The target is competence protein ComFB.

Target sequence: MTKEGLVMQRVHNVMEDAVADLLQQQWRNLPAACHCDGCKADVYALTLNRLKPHYVRMPVGSMYVKAHLMTVQSRATILTALTESVKIISADPHH

Starting antibody Fv, with heavy (H:) and light (L:) chains each numbered sequentially: VH: QVQLQESGPGLVKPSETLSLTCTVSGFSPSSESVHWVRQAPGKGLEWLGVIYGEKSPEYNTPFTSRLTISVDTSKNQFSLKLSSVTAADTAVYYCARWRNQSPHHWGQGTLVTVSS VL: EIVLTQSPDFQSVTPKEKVTITCRASQSVMNLLHWYQQKPDQSPKLLIKHASELASGIPSRFSGSGSGTDFTLTINSLEAEDAATYYCQQSASVLRTFGQGTKLEIK

The two are predicted to dock like this:
Amino acid sequence: MTKEGLVMQRVHNVMEDAVADLLQQQWRNLPAACHCDGCKADVYALTLNRLKPHYVRMPVGSMYVKAHLMTVQSRATILTALTESVKIISADPHH
Amino acid sequence: QVQLQESGPGLVKPSETLSLTCTVSGFSPSSESVHWVRQAPGKGLEWLGVIYGEKSPEYNTPFTSRLTISVDTSKNQFSLKLSSVTAADTAVYYCARWRNQSPHHWGQGTLVTVSS
Amino acid sequence: EIVLTQSPDFQSVTPKEKVTITCRASQSVMNLLHWYQQKPDQSPKLLIKHASELASGIPSRFSGSGSGTDFTLTINSLEAEDAATYYCQQSASVLRTFGQGTKLEIK
């Protein structure tokens, strides 16, 4: 979800996209105690809150955003945070 | 009704292995998480670890070499084994089911004394 | 490991007075800080979850506040039944930890 400011200049946290992409790709393989949509959302939110945001000005171009999201170190950092969040949420789930 | 009940031998000799069970009802042990917590007499609460249903457990750092937490879903039982015990392991041991949106459930606790 | 430090360790209090207990975390736990009450020979009982959310069935004289590293449990008008030991606990890490406890006695 992007937040709209001025029509020509919009600020977006690219970690929302990076985390969502990896979560969707890896969700069934993550060792969650429950794989329901609520637990998935809790993992997503907690992961975002544990990572430093990376704000960019839109429209920067989708090429710049994609190149940043595909770095090996960025993927490893996000996956580590997802794995930790899965463990945290699974121990004390909402339901 | 969710219920948890700890049971074990009460007395364990030094250097031996402490073995406890937590018998549960009102939820499925194969898909739920159970925490273990202990409390030495007159002391505070100490988190030991958690098991996520049939997934790998997570242990508090001081216990990683001595503690095993497991589940037997056919018996509705979670188990705790603590090896090489000393008098410092004398405590009331609890199992608990923690939830963010629901009441927490704790067993009543079982005292284990480590003594010759 | 996230260390939780409570203050005070012990407090003797007069009924109907306001009681404040603090918990400080060695690093941010966001709002994932919880408060428990334990009476002698009983299992712990959840009072407050997520720093400020009152658990079901808990009297409104209990409240919690704070975020990040500094948290407070408040009992606005102490009742005799509130004599107990109180613990904070964090769930921001895979490794859960408890504070050392605060014992309240009635004067």
């Amino acid at each position: 979800m992007t937040k709209e400011g001025l029509v020509m200049q919009r600020v977006h946290n690219v970690m929302e996209d990076a985390v969502a992409d990896l979560l969707q790709q890896q969700w069934r393989n993550l060792p969650a105690a429950c794989h329901c949509d609520g637990c998935k959302a809790d993992v997503y939110a907690l992961t975002l809150n544990r990572l430093k945001p990376h704000y960019v000005r839109m429209p920067v171009g989708s090429m710049y955003v994609k190149a940043h999201l595909m770095t090996v170190q960025s993927r490893a950092t996000i996956l580590t945070a997802l794995t930790e969040s899965v463990k945290i949420i699974s121990a004390d789930p909402h339901h | 009704q969710v219920q948890l009940q700890e049971s074990g031998p009460g007395l364990v000799k030094p250097s031996e292995t402490l073995s406890l069970t937590c018998t549960v009802s009102g939820f499925s042990p194969s898909s739920e998480s159970v925490h273990w917590v202990r409390q030495a007499p007159g002391k505070g609460l100490e988190w030991l670890g958690v098991i996520y249903g049939e997934k790998s457990p997570e242990y508090n750092t001081p216990f990683t070499s001595r503690l095993t937490i497991s589940v037997d879903t056919s018996k509705n039982q979670f188990s705790l084994k603590l090896s090489s015990v000393t008098a410092a392991d004398t405590a009331v041991y609890y199992c608990a089911r923690w939830r963010n949106q629901s009441p927490h459930h704790w067993g009543q606790g079982t005292l284990v004394t480590v003594s010759s | 490991e996230i260390v939780l430090t409570q203050s005070p360790d012990f407090q003797s209090v007069t009924p109907k007075e306001k009681v404040t207990i603090t918990c400080r975390a060695s690093q941010s736990v966001m709002n994932l800080l919880h408060w428990y009450q334990q009476k002698p020979d009983q299992s712990p009982k959840l009072l407050i979850k997520h720093a400020s959310e009152l658990a079901s069935g808990i009297p409104s004289r209990f409240s919690g506040s704070g975020s990040g590293t500094d948290f407070t449990l408040t009992i606005n008008s102490l009742e005799a039944e509130d004599a107990a030991t109180y613990y904070c606990q964090q769930s921001a890490s895979v490794l859960r930890t408890f504070g050392q406890g605060t014992k309240l006695e009635i004067k």

All structures and binding outcomes described here are computed predictions rather than measurements.

The first candidate changes L:Ala92 to Lys and L:Val94 to Leu in CDR-L3. In the starting design, which serves as the template, the alanine backbone hydrogen-bonds to target Arg50, and the valine rests against target Lys87 and Ile88. Carrying both substitutions, the binder is predicted to be greatly impaired in binding. No reliable pose emerges. Lysine may be repelled by target Arg50, or leucine may crowd the helix, but their effects cannot be separated.

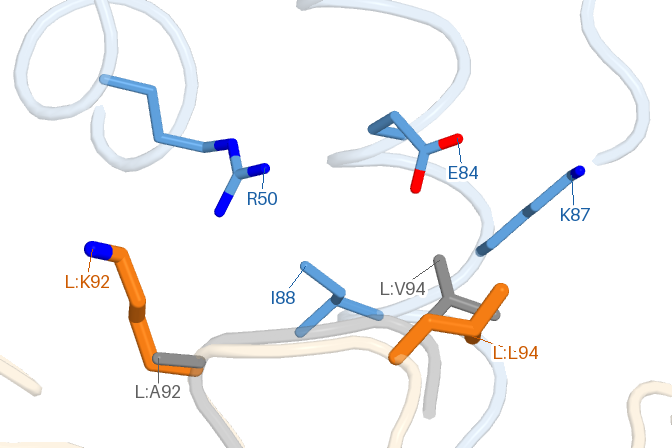
L:Ala92 to Lys and L:Val94 to Leu, with old side chains gray, new ones orange, and target Arg50, Glu84, Lys87 and Ile88 blue. Each close-up shows one of several predicted models, with close polar atoms joined by dashes; the text follows the consensus of the predictions, so the two can differ.

In CDR-H2, H:Val50 to Gly is paired with H:Tyr52 to Val. Both original residues touch target Ala91, and the tyrosine also contacts target Ser90 and Lys87, hydrogen-bonding to the latter's backbone. The prediction for this pair is that binding is sharply down. The new contacts are uncertain, although shrinking two neighboring side chains plausibly leaves target Ala91 poorly covered.

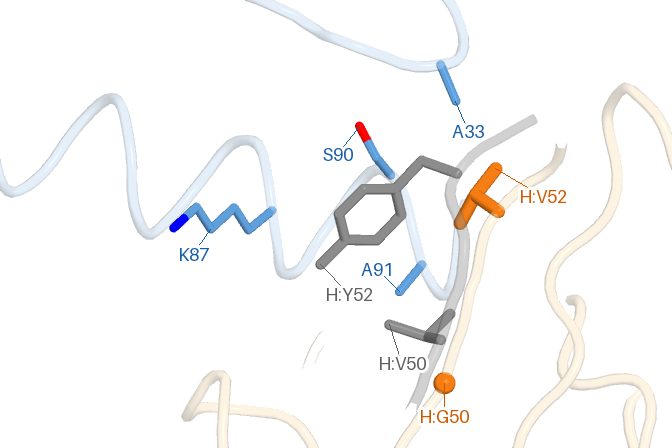
H:Val50 to Gly and H:Tyr52 to Val, beside target Ala33, Lys87, Ser90 and Ala91.

H:Arg99 to Val alters a CDR-H3 residue that lies against target Pro93 and hydrogen-bonds to the backbone of target His95. Modelling this substitution suggests poorer binding to the target. The candidate cannot be placed with confidence, but valine's short, nonpolar side chain offers no hydrogen bond, which may explain the loss.

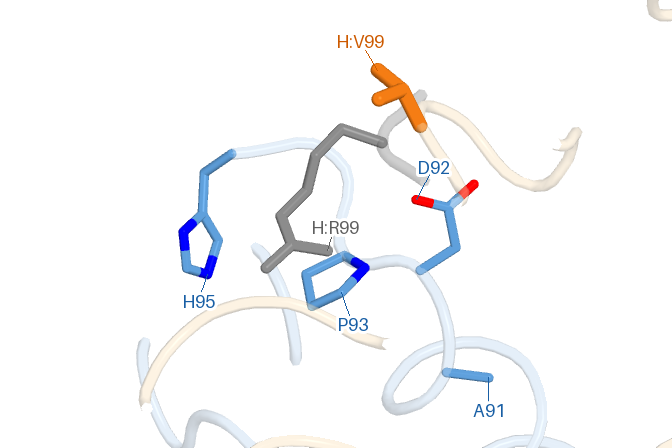
H:Arg99 to Val, beside target Ala91, Asp92, Pro93 and His95.

Another candidate combines H:Tyr52 to Thr with H:Lys55 to Thr. The tyrosine covers the end of a target helix, while the lysine, also in CDR-H2, reaches target Pro31 and Ala32. If these substitutions go ahead, the template is expected to remain the better binder. No dependable structure shows why, though two short threonines might span the helix and loop less well.

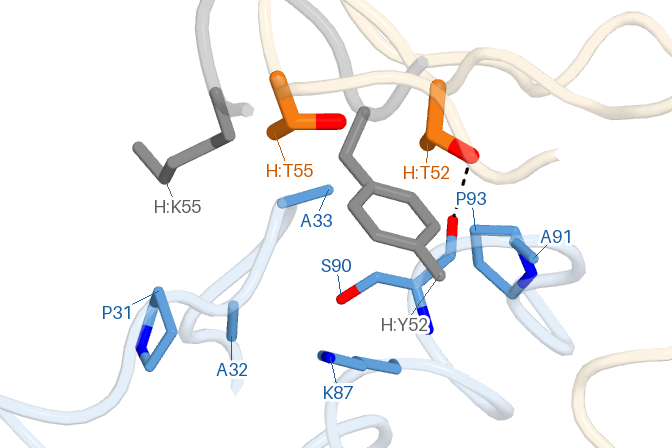
H:Tyr52 to Thr and H:Lys55 to Thr, near target Pro31, Ala32, Lys87, Ser90 and Ala91.

H:His35 to Met replaces a CDR-H1 residue that hydrogen-bonds to target Asp92 and to the backbone of target Ala91. Against the template, this variant loses heavily on predicted affinity. Its bound geometry is unresolved. Methionine can fill a similar space but cannot reproduce the ring's hydrogen bonds, so polarity probably matters here.

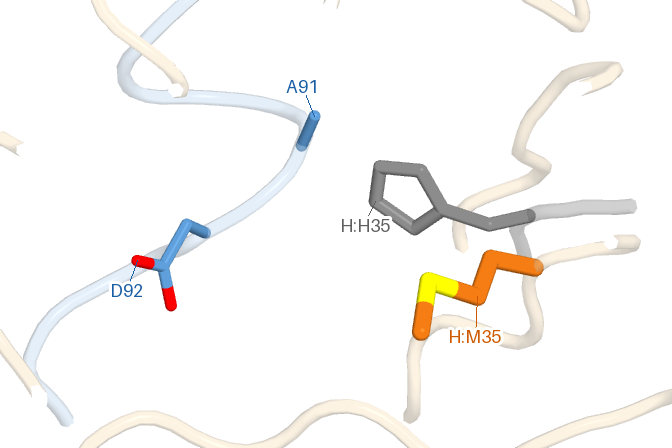
H:His35 to Met, beside target Ala91 and Asp92.

L:Ser91 to Val changes a CDR-L3 residue that only grazes target Ile88 and Asp92. Bearing this substitution, the binder is predicted to bind less strongly. There is no trustworthy pose, and the sparse original contacts do not explain the result. A branched, nonpolar group may be unwelcome near the target's aspartate.

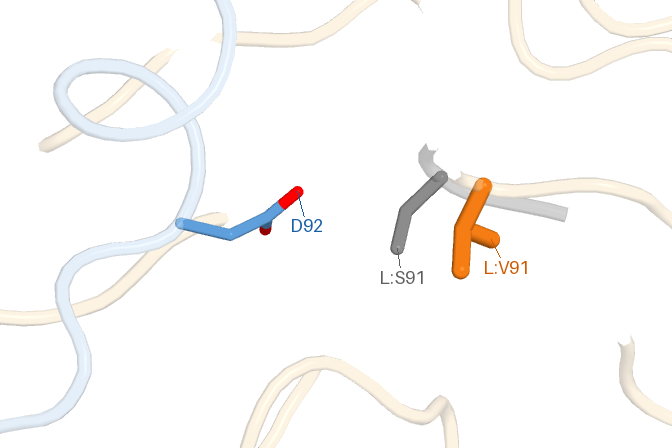
L:Ser91 to Val, beside target Asp92.

H:Ser33 to Tyr acts on CDR-H1, where serine hydrogen-bonds to the backbone of target Ser90 and touches target Ala91. Carrying tyrosine, the binder is impaired in modelled binding relative to the template. Its contacts cannot be assigned, but a position this close to the target backbone probably has little room for a ring.

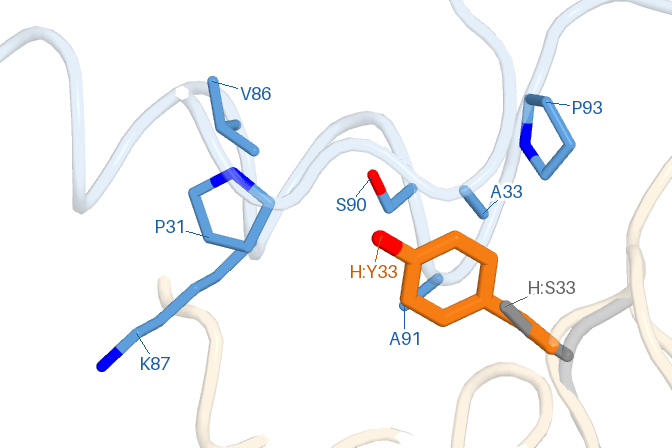
H:Ser33 to Tyr, laid onto the template's pose near target Lys87, Ser90, Ala91 and Pro93.

H:Arg99 to Tyr comes together with L:Arg96 to Thr. The heavy-chain arginine contacts target Pro93 and His95. The light-chain arginine, in CDR-L3, forms a salt bridge with target Asp92 and a hydrogen bond to the backbone of target Ile88. Here the computed verdict is that binding is far down. No credible pose results, and the loss of the charge pair is one likely contributor.

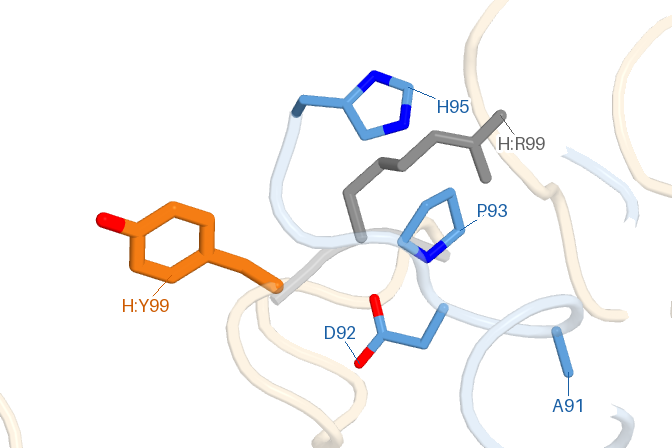
H:Arg99 to Tyr from the paired substitutions, beside target Ala91, Asp92, Pro93 and His95.

H:Arg99 to Tyr is next made alone, replacing the same partner of target Pro93 and His95. The calculation suggests poorer binding. The complex is again ill defined, and tyrosine may be unable to aim its hydroxyl at the target backbone. Because this loss is smaller than the pair's, L:Arg96 appears to make its own contribution.

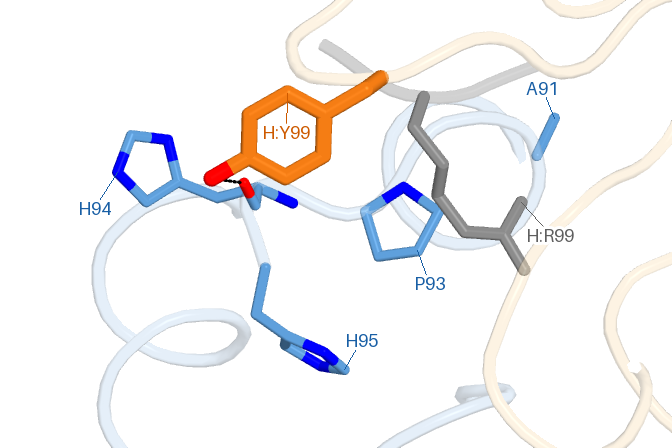
H:Arg99 to Tyr, beside target Ala91, Pro93, His94 and His95.

H:Gln101 to Asp is combined with L:Arg96 to Gln. The original glutamine, in CDR-H3, lies against target His94 and shares a backbone hydrogen bond with it, while the arginine pairs with target Asp92. If both changes are made, the template is predicted to be the stronger binder. The new arrangement is uncertain, but removing a positive charge and adding a negative one near an aspartate could be unfavorable.

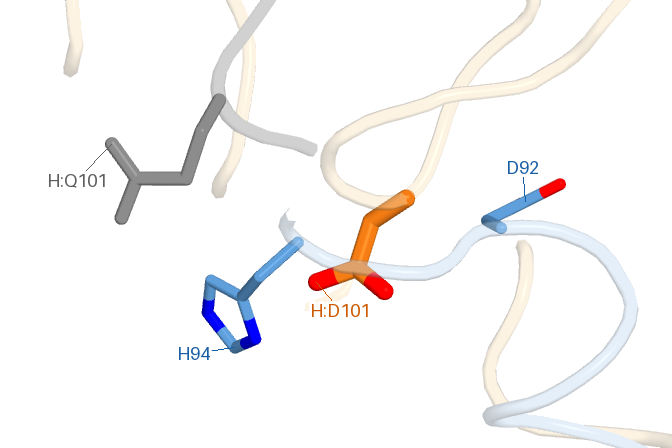
H:Gln101 to Asp, laid onto the template's pose beside target Asp92 and His94.

H:Gln101 to Lys puts a positive charge at the same contact with target His94. Against the template, still the starting design, the lysine variant loses on computed affinity. Without a reliable pose the cause stays open, but positive charge alone seems insufficient here.

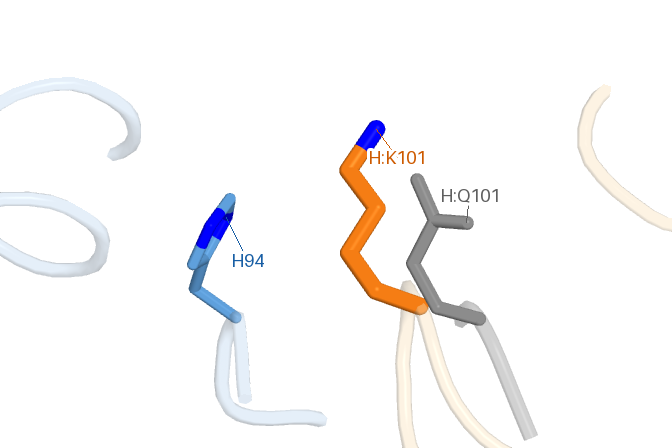
H:Gln101 to Lys, beside target His94.

H:Ser33 to Gly is paired with H:Gln101 to Arg. The serine contacts target Ser90 and Ala91, and the glutamine contacts target His94. Bearing these substitutions, the binder is predicted to bind more strongly, and it becomes the template. Arginine stays against target His94 and adds a salt bridge to target Asp42. Glycine only brushes the serine's former partners, while H:Tyr52 gains contact with target Ala33 and loses its hydrogen bond to target Lys87. Arginine's longer reach, the room left by glycine, or both may be responsible.

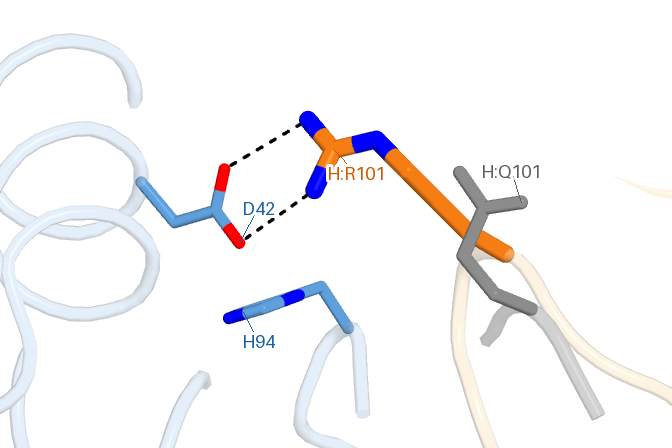
H:Gln101 to Arg, beside target Asp42 and His94.

H:Ser31 to Tyr changes a CDR-H1 residue in marginal contact with target Ala33. Modelling suggests better binding, and the substitution is carried forward. Tyrosine settles against target Cys34, and neighboring H:Glu32 now meets target His95. The gain plausibly comes from extending the edge of the interface.

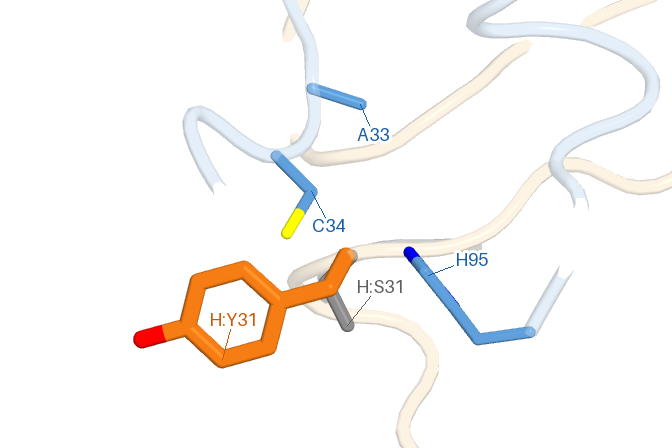
H:Ser31 to Tyr, beside target Ala33, Cys34 and His95.

H:Tyr31 to Asn and H:Glu32 to Asn then replace those partners of target Cys34 and His95. If both go ahead, the template is expected to be outperformed, so this candidate takes its place. H:Asn31 contacts both target residues, while H:Asn32 touches the target only lightly. H:Arg99 leaves target Pro93 and shifts its hydrogen bond from the backbone of target His95 to that of His94, which H:Arg101 also bonds. H:Asn100 now uses its own backbone to bond that of target Asp92. This rearrangement may underlie the gain, though neither substitution is isolated, and an aromatic ring at H:31 appears unnecessary.

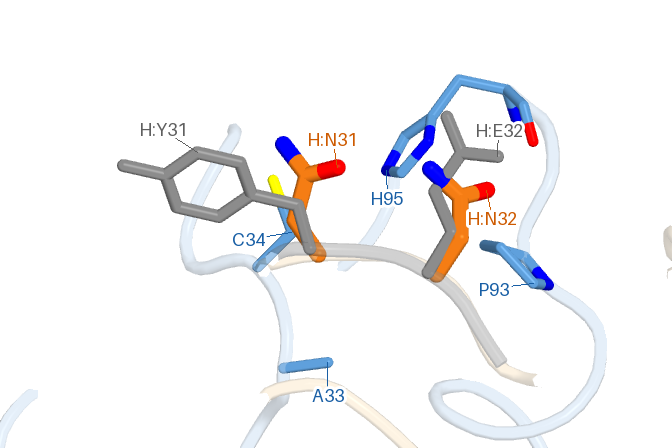
H:Tyr31 to Asn and H:Glu32 to Asn, beside target Ala33, Cys34, Pro93 and His95.

H:Tyr52 to Ser is combined with H:Arg99 to His. In this template the tyrosine touches target Ala33, Ser90 and Ala91, and the arginine engages target His94 and His95. Carrying the pair, the binder is about unchanged in predicted binding, and the template is kept. Serine contacts target Ser90 and hydrogen-bonds to the backbone of target Ala91, while H:Lys55 gains contact with target Ala32 and Ala33. Histidine bonds to the backbones of target Pro93 and His94, although H:Arg101 loses its bond to the latter. The new contacts may offset those lost.

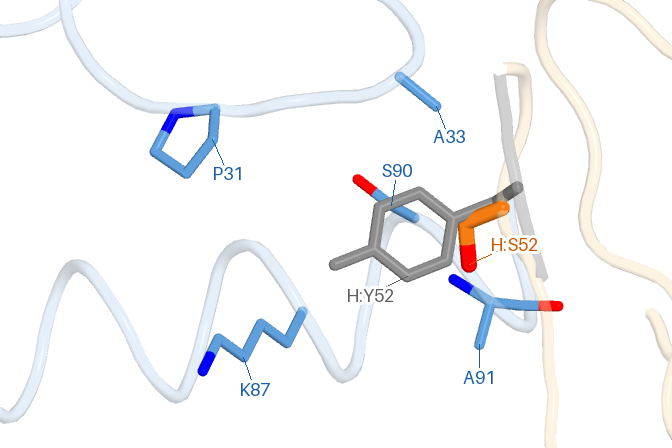
H:Tyr52 to Ser, beside target Pro31, Ala33, Lys87, Ser90 and Ala91.

The best design overall carries H:Ser31 to Asn, H:Glu32 to Asn, H:Ser33 to Gly and H:Gln101 to Arg. It is predicted to bind far better than the start, with moderate confidence in its modelled interface.

Final sequence: VH: QVQLQESGPGLVKPSETLSLTCTVSGFSPSNNGVHWVRQAPGKGLEWLGVIYGEKSPEYNTPFTSRLTISVDTSKNQFSLKLSSVTAADTAVYYCARWRNRSPHHWGQGTLVTVSS VL: EIVLTQSPDFQSVTPKEKVTITCRASQSVMNLLHWYQQKPDQSPKLLIKHASELASGIPSRFSGSGSGTDFTLTINSLEAEDAATYYCQQSASVLRTFGQGTKLEIK

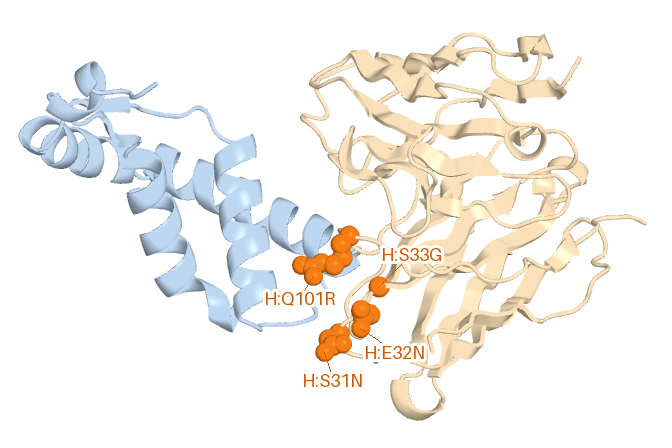
The whole final complex, with the target pale blue, the binder pale orange and side chains that differ from the start as orange spheres.

The predictions favor a binder that grips the target's helix end at Lys87 to Ala91 and the loop that follows. Target Asp92 is central, taking a hydrogen bond from H:His35, a salt bridge from L:Arg96 and packing from H:Trp98. H:Val50 and H:Tyr52 cover target Ala91, while H:Glu58 and L:Val94 meet target Lys87. Serine is tolerated at H:52 in the improved design, at least alongside histidine at H:99.

Along the loop, the predictions favor hydrogen-bond donors: arginine or possibly histidine at H:99, and arginine at H:101 in company with glycine at H:33. In the final model H:Asn100 pairs with the loop backbone and is also the residue that bonds target Asp42. Asparagines at H:31 and H:32 together suit the edge near target Cys34 and His95.

The models disfavor bulk at H:33, nonpolar replacements at H:35 or L:91, valine or tyrosine at H:99, lysine at H:101 and loss of the arginine at L:96. They also argue against shrinking H:52 together with H:50 or H:55, and against enlarging L:92 and L:94 together.